Ribosome-binding factor A is a bacterial protein that assists maturation of the small ribosomal subunit. The target here comes from Chloroflexota, and its sequence may represent a single domain.

Target sequence: MTIKQERAAHLIHNILSDLLMNEVSDPALLGATITDVKVDREIEYADIYVHSLDDMDEVMDGLERANGYLRRELAARTRFRRTPVLHFHWDVAIDHGERIDSILDSLHDTDADDAPSSTENTQESQGIDDDRADDGLG

The site spans helices, strands and loops, and is approached by an 89-residue minibinder.

Starting binder: QKKKKYSIEFFEELANHASPNYLKRIKRRKEKIKEKGGKISDSILKLIISQLKYYLKNRFKKMGINVEDFDFSDEEMFEFFKFLLKEIQ

Backbone model:
Amino acid sequence: MTIKQERAAHLIHNILSDLLMNEVSDPALLGATITDVKVDREIEYADIYVHSLDDMDEVMDGLERANGYLRRELAARTRFRRTPVLHFHWDVAIDHGERIDSILDSLHDTDADDAPSSTENTQESQGIDDDRADDGLG
Amino acid sequence: QKKKKYSIEFFEELANHASPNYLKRIKRRKEKIKEKGGKISDSILKLIISQLKYYLKNRFKKMGINVEDFDFSDEEMFEFFKFLLKEIQ
Repeated sequence: MTIKQERAAHLIHNILSDLLMNEVSDPALLGATITDVKVDREIEYADIYVHSLDDMDEVMDGLERANGYLRRELAARTRFRRTPVLHFHWDVAIDHGERIDSILDSLHDTDADDAPSSTENTQESQGIDDDRADDGLG
Repeated sequence: QKKKKYSIEFFEELANHASPNYLKRIKRRKEKIKEKGGKISDSILKLIISQLKYYLKNRFKKMGINVEDFDFSDEEMFEFFKFLLKEIQ
């Protein structure tokens, strides 16, 4: 990839990310993240890779609806002689990442601030082995 | 070097100055994470964290807030993201 292609891809990535984050209000796109941008040698087409926690079909339909707007805003913020055509793709590689289970603990559905204060644990408990474990039989 | 803590009031101030849609984005992500049982891929979490860093740094510059007063490590951003998921309704 040439330096010109890299600069164009970087610029497009930044501008479209800003638009999705700050300007687009379509509910289908609220969680959408651009993961990569690739441009052809002539900078006539831009392949925009996207992922979201939302349903793929809803997101891709939303991107199709927003394509003209995004392209017009890209044109207004750049100096391309001809603004590249935007082709959106779902980034399937993102779906293969390791999953993080601990985030659920921070999403308490109900407030659990009444977790019962345990009656303390005074040190009593040293050596509290289960006495039924022993040699119950001979 | 002493770092300031992120708070929900601080984040809401940042969001309200530039884009009210950003709070809606966080609310939507909370809904989808709940639908998935609190599970997301590490790759998606890293993307969310990068987006959060980018947003905060941009807003700090526009508001004249010194970015060096805040911790932008992945660990701190992850803790702040979890905090936002808990507090934002």

All structures and effects are computed: each outcome reflects a predicted interface rather than an experiment. Substitutions are always in the binder, and each mutant is made from and compared with the reference, the best design so far.

## Ile40Lys/Tyr54Glu

The predicted effect of Ile40Lys/Tyr54Glu is strongly negative, and no reliable binding pose emerges. In the reference, loop residue Ile40 packs against target Leu53 and pairs its backbone with target Ile100, while Tyr54 rests on target Met21. Charge may suit these nonpolar contacts poorly, though the two effects cannot be separated.

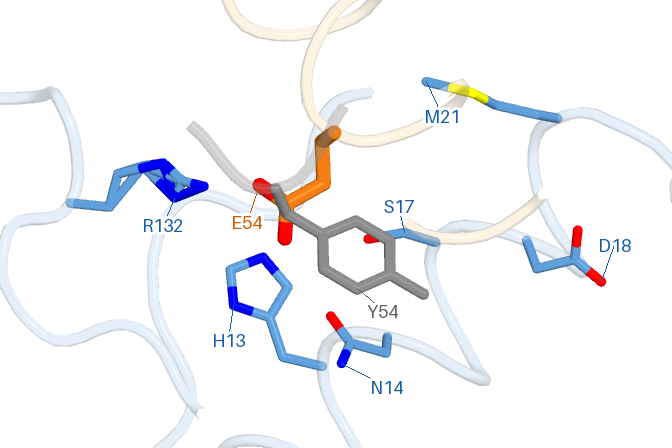
Tyr54Glu near target Asn14, Asp18 and Met21, with the old side chain gray, the new one orange and target residues blue. Here and below, any dashes link polar atoms that lie close in one sampled model; a bond that most other predictions lack is treated as absent in the text.

## Arg28Leu/Ile44Met

Arg28Leu/Ile44Met is expected to reduce affinity, and its pose is uncertain. Leucine cannot reproduce the salt bridge from Arg28 to target Asp54, and flexible methionine may fit less well where Ile44 meets target His51, Leu53 and Ile94. Either could be responsible.

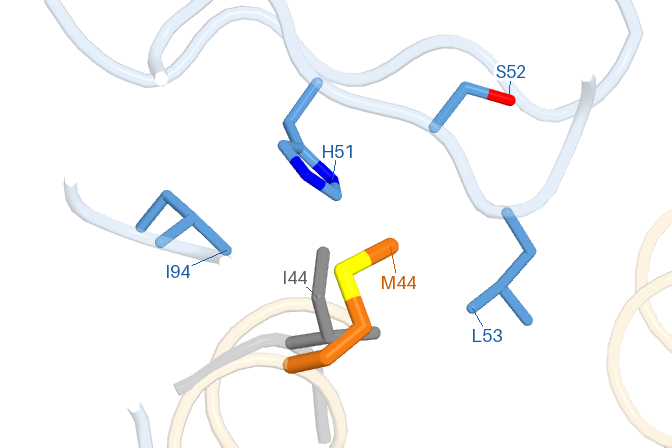
Ile44Met, overlaid on the earlier pose, beside target His51, Leu53 and Ile94.

## Arg28His/Ile44Leu

With Arg28His/Ile44Leu, the modelled interface improves. His28, in helix 2, keeps the packing against target Leu30 and Asp54 and replaces the salt bridge with a hydrogen bond. Leu44, in helix 3, keeps isoleucine's partners. The pose shifts, taking binder Tyr54 off target Met21. Neither substitution can be credited alone, and both enter the reference.

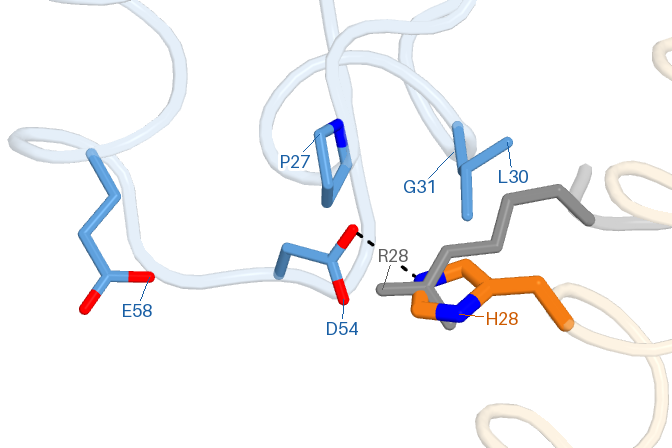
Arg28His beside target Leu30 and Asp54.

## Lys32Arg

Lys32Arg leaves predicted affinity essentially unchanged and is not retained. Arginine preserves this helix 2 position's salt bridge to target Asp54 and its packing against target Leu53. Although the pose shifts, either long, positive side chain appears adequate.

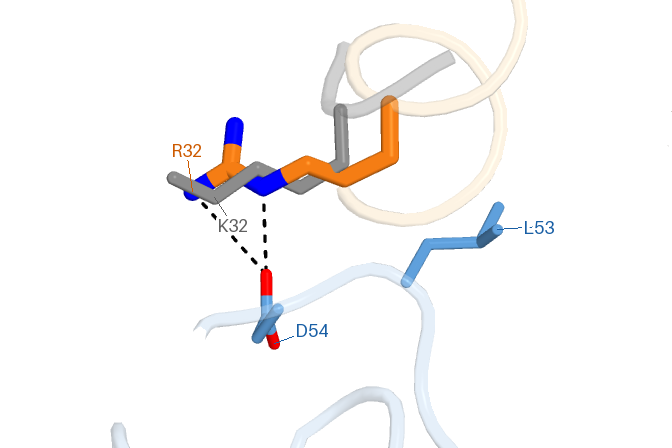
Lys32Arg with target Leu53 and Asp54.

## Ser43Phe

The modelled interface deteriorates sharply with Ser43Phe. Like serine, the ring contacts target Ile94 from helix 3, but the binder shifts. Its Arg25 changes backbone partners, and its Ile33 and Lys34 lose target Leu107. The added bulk probably disturbs how the binder sits.

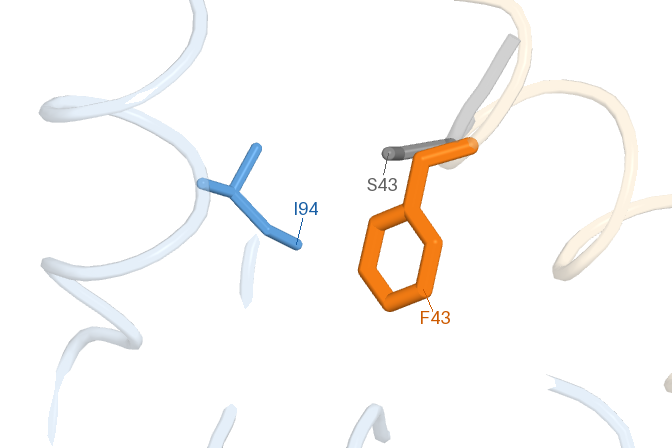
Ser43Phe beside target Ile94, with the old binder overlaid on the new pose.

## Tyr54Asp

Tyr54Asp has a neutral predicted effect, so the reference stands. Tyrosine, in helix 3, now packs against target Asn14, whereas aspartate finds no stable partner in a shifted pose. The ring evidently contributes little here.

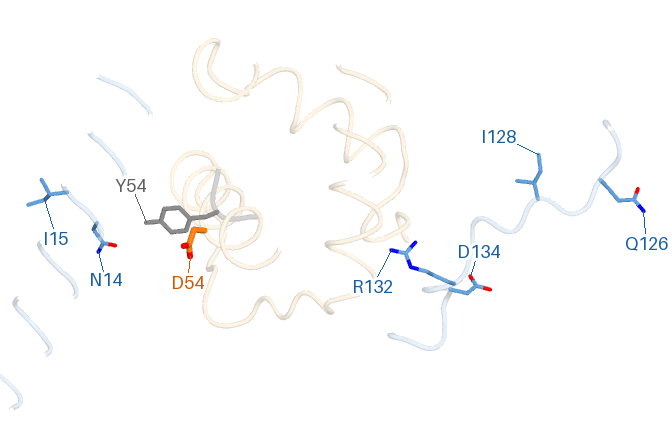
Tyr54Asp near target Asn14 and Ile15.

## Gly38Met

Gly38Met is expected to reduce affinity greatly, and the model cannot place the binder with confidence. This loop glycine only grazes the target around Ile100, Leu104 and Leu107. There may be no room for a side chain, or the loop may need glycine's backbone freedom.

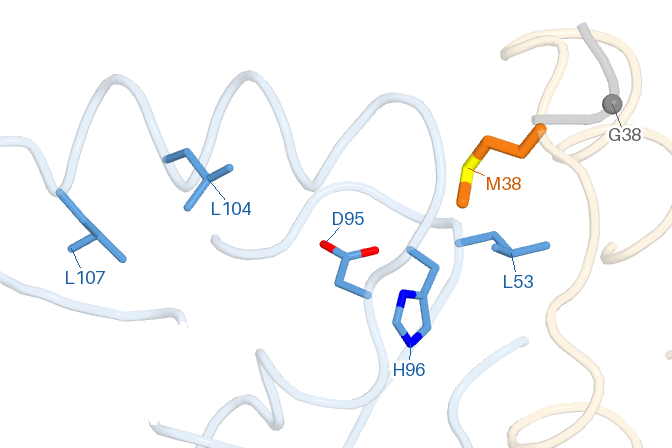
Gly38Met among target Leu53, Leu104 and Leu107.

## Asp74Thr

For Asp74Thr, the predicted effect is negative. Neither residue makes a lasting target contact from helix 4, yet the binder adopts a different pose. The contacts do not explain why.

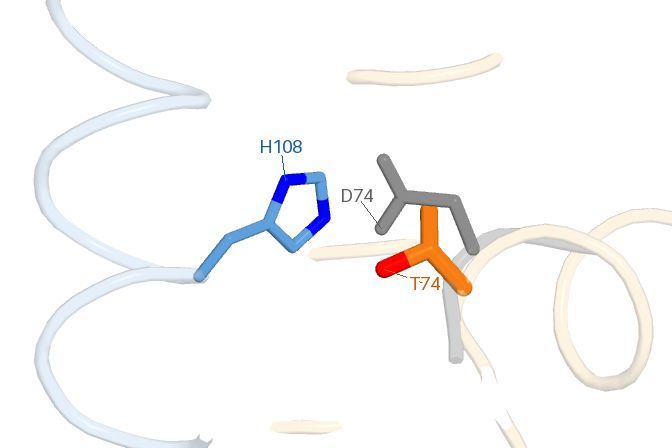
Asp74Thr near target His108, with the old binder overlaid on the new pose.

## Tyr54Pro/Lys57Glu

Under Tyr54Pro/Lys57Glu, the modelled interface deteriorates severely. Position 54 loses target Asn14, while position 57 has no stable partner before or after. The binder shifts, and its Arg25 loses hydrogen bonds to the backbone of target Leu29, Leu30 and Ala32, although new contacts form nearby. Since aspartate is tolerated at 54, helix distortion by proline or the charge reversal at 57 is a likelier cause than loss of the ring.

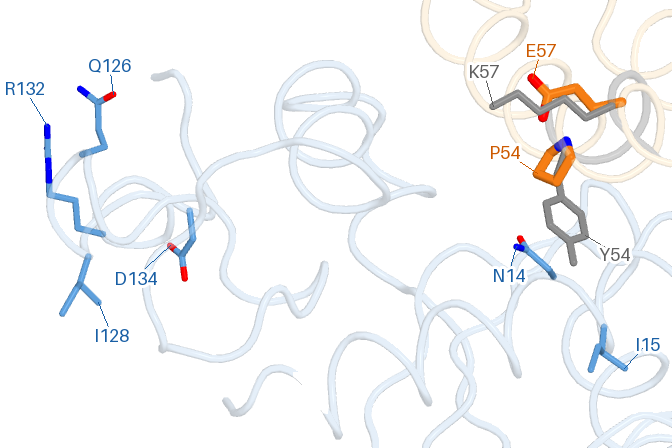
Tyr54Pro/Lys57Glu near target Asn14 and Ile15.

## Arg25Tyr

Arg25Tyr is expected to reduce affinity. From helix 2, arginine hydrogen-bonds to the backbone of target Leu20, Leu29, Leu30 and Ala32. Tyrosine, in a shifted pose, packs against target Leu30 and Gly31 and bonds to Thr33 instead. Its hydroxyl presumably cannot replace a guanidinium group as a donor to backbone carbonyls.

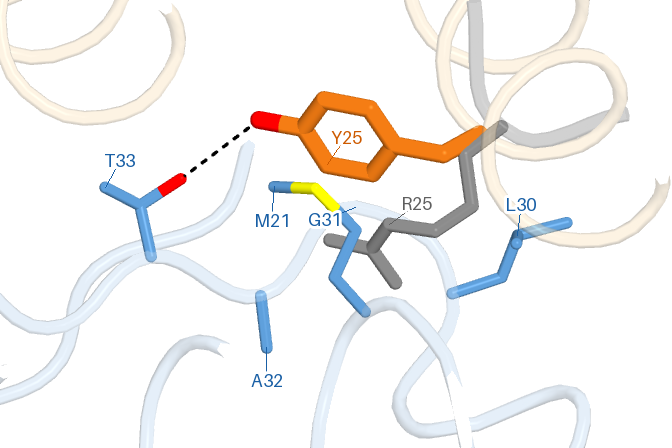
Arg25Tyr with target Met21 and Leu30 to Thr33, the old binder overlaid on the new pose.

## Ser41Pro

The predicted effect of Ser41Pro is positive, and this mutant becomes the reference. Serine's hydrogen bond to the backbone of target Ile94 gives way to packing against target Ile94 and Arg99. As the pose shifts, binder Ser43 and Leu44 leave Ile94, and Leu44 replaces Leu47 against target Thr33. Proline may help by stiffening the loop before helix 3 while offering a nonpolar surface.

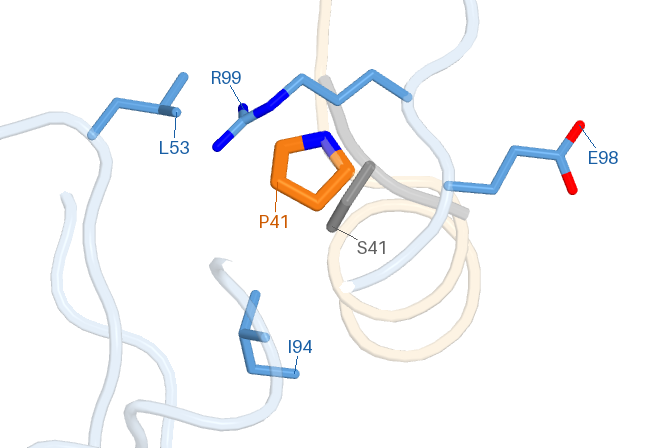
Ser41Pro near target Ile94 and Arg99, with the old binder overlaid on the new pose.

## Ser7Ile

Ser7Ile makes the modelled interface deteriorate. This loop position has no persistent target contact in either form, but the pose shifts, and binder Lys34, Pro41 and Lys82 lose target Leu107, Arg99 and Ile103, respectively. The effect appears indirect, and its cause is unclear.

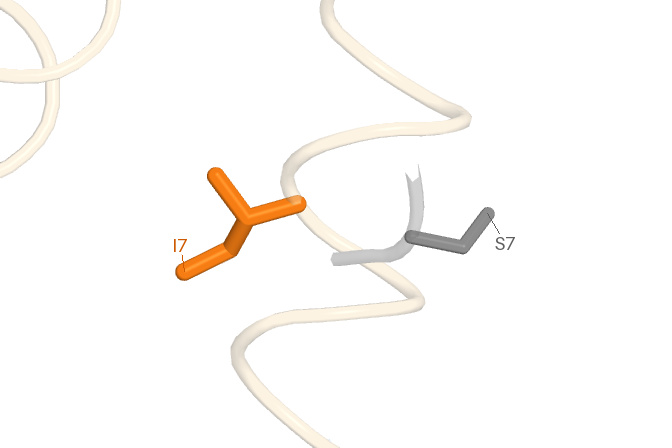
Ser7Ile, with the old binder overlaid on the new pose and no target residue close enough to draw.

## Leu47Ala/Tyr54Leu

Leu47Ala/Tyr54Leu is expected to enhance affinity, and both helix 3 substitutions are carried forward. Alanine still meets target Thr35, while Leu54 packs against target Met21 as well as Asn14. Binder Ser43 regains target Ile94, Leu44 reaches target Ser52, and Asn58 hydrogen-bonds to target Asp18. Smaller side chains may let the helix settle closer, though this mutant does not apportion the gain.

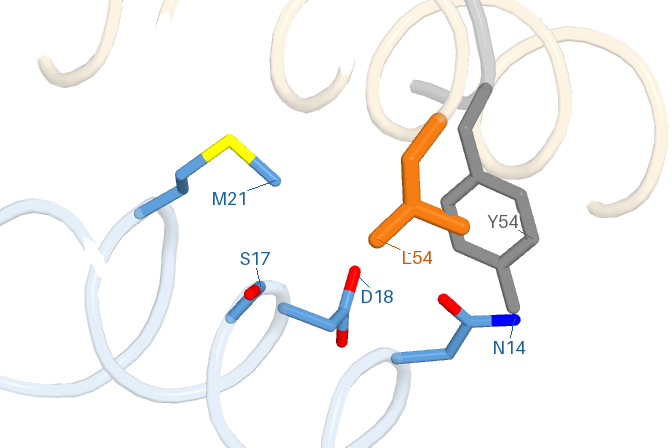
Tyr54Leu with target Asn14, Ser17, Asp18 and Met21.

## Tyr22Arg

Tyr22Arg has a strongly negative predicted effect. The helix 2 tyrosine packs against target Met21, whereas arginine only brushes target Met21 and Asn22. In the shifted pose, binder Ile33 loses target Leu53 and Leu107, and Ile40 loses its backbone bond to target Ile100. The ring on methionine may therefore help position the whole binder.

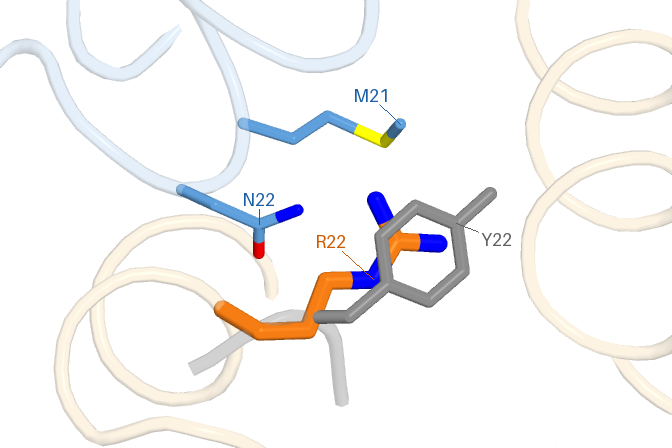
Tyr22Arg beside target Met21 and Asn22.

## Asn21Arg

With Asn21Arg, the modelled interface is about as good as before, and the reference is kept. Asparagine, in helix 2, scarcely reaches target Asn22; arginine bonds to its backbone and packs against it and target Glu23. The cost of ordering a long side chain may offset these additions.

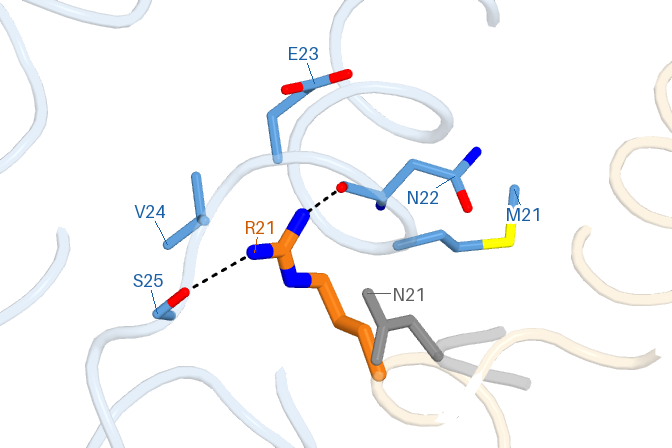
Asn21Arg alongside target Met21 to Ser25.

## His28Tyr/Lys86Asn

His28Tyr/Lys86Asn is expected to reduce affinity. Tyr28 keeps histidine's contacts with target Leu30 and Asp54 and adds Gly31, while Asn86, in helix 4, still bonds to the backbone of target Ser106. However, the pose shifts, separating binder Arg25, Lys34 and Leu54 from target Leu29, Leu107 and Met21, respectively. These losses may explain the decline, but cannot be assigned to either substitution.

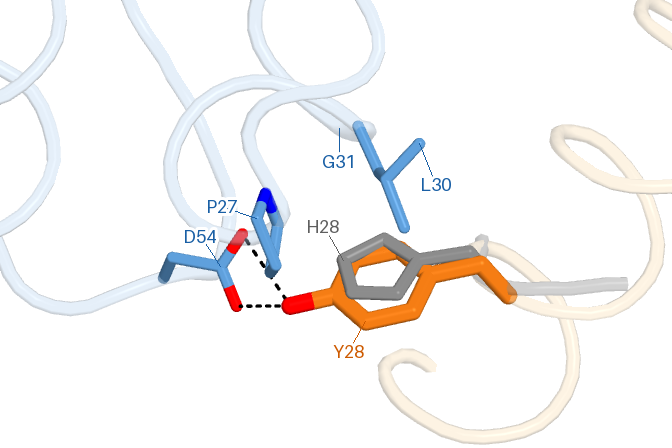
His28Tyr near target Leu30, Gly31 and Asp54, with the old binder overlaid on the new pose.

## Leu54Tyr

The predicted effect of the reversion Leu54Tyr is negative. Tyrosine keeps target Asn14 but loses Met21, and in the shifted pose binder Ala47 leaves target Thr35 and Asn58 no longer bonds to target Asp18. This isolates an advantage for leucine when Ala47 is present, plausibly a better fit against the methionine.

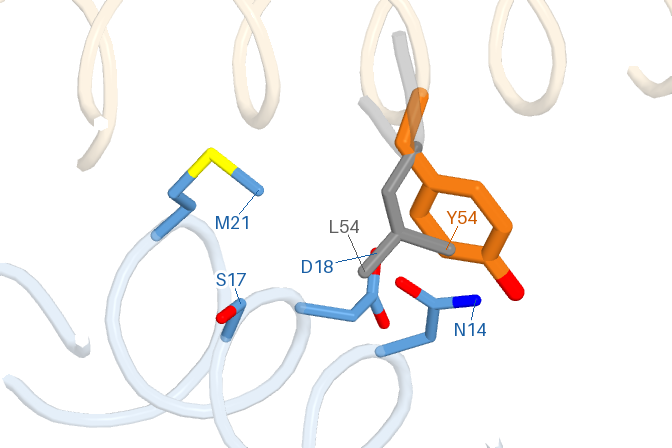
Leu54Tyr with target Asn14, Ser17, Asp18 and Met21.

## The final design

The best design carries Arg28His/Ser41Pro/Ile44Leu/Leu47Ala/Tyr54Leu. Its interface is confidently modelled and is predicted to be far better than the starting one.

Final binder: QKKKKYSIEFFEELANHASPNYLKRIKHRKEKIKEKGGKIPDSLLKAIISQLKLYLKNRFKKMGINVEDFDFSDEEMFEFFKFLLKEIQ

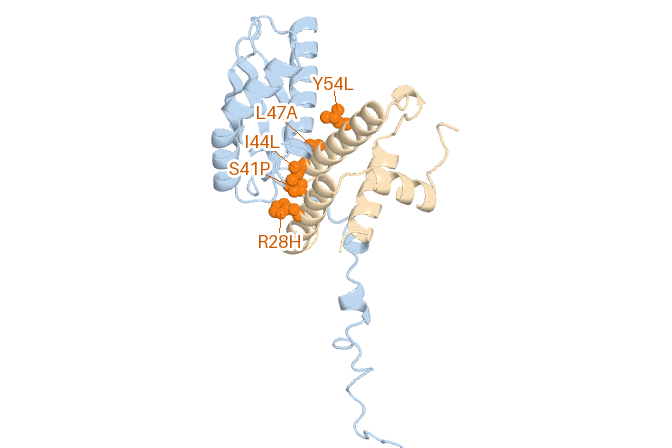
The final complex, with the target pale blue, the binder pale orange and side chains that differ from the start as orange spheres.

The predictions favor a binder that covers target Met21 with an aromatic ring at position 22 and leucine at 54, and presents Arg25 to the target backbone around Leu20 and Leu30. Target Asp54 is served by a hydrogen-bonding histidine at 28 and a positive side chain at 32. Nonpolar Ile33, Ile40 and Leu44 surround target Leu53, while binder Ile33, Phe78 and Leu85 meet target Ile103, although several of these positions are never varied alone.

The loop and the adjoining helix 3 favor compact residues: glycine at 38, proline at 41 and serine at 43, with alanine accommodated at 47. The predictions argue against bulk at 38 or 43, arginine at 22 and tyrosine at 25. They also counsel caution at binder Ser7 and Asp74, where substitutions worsen the modelled interface without any stable target contact of their own.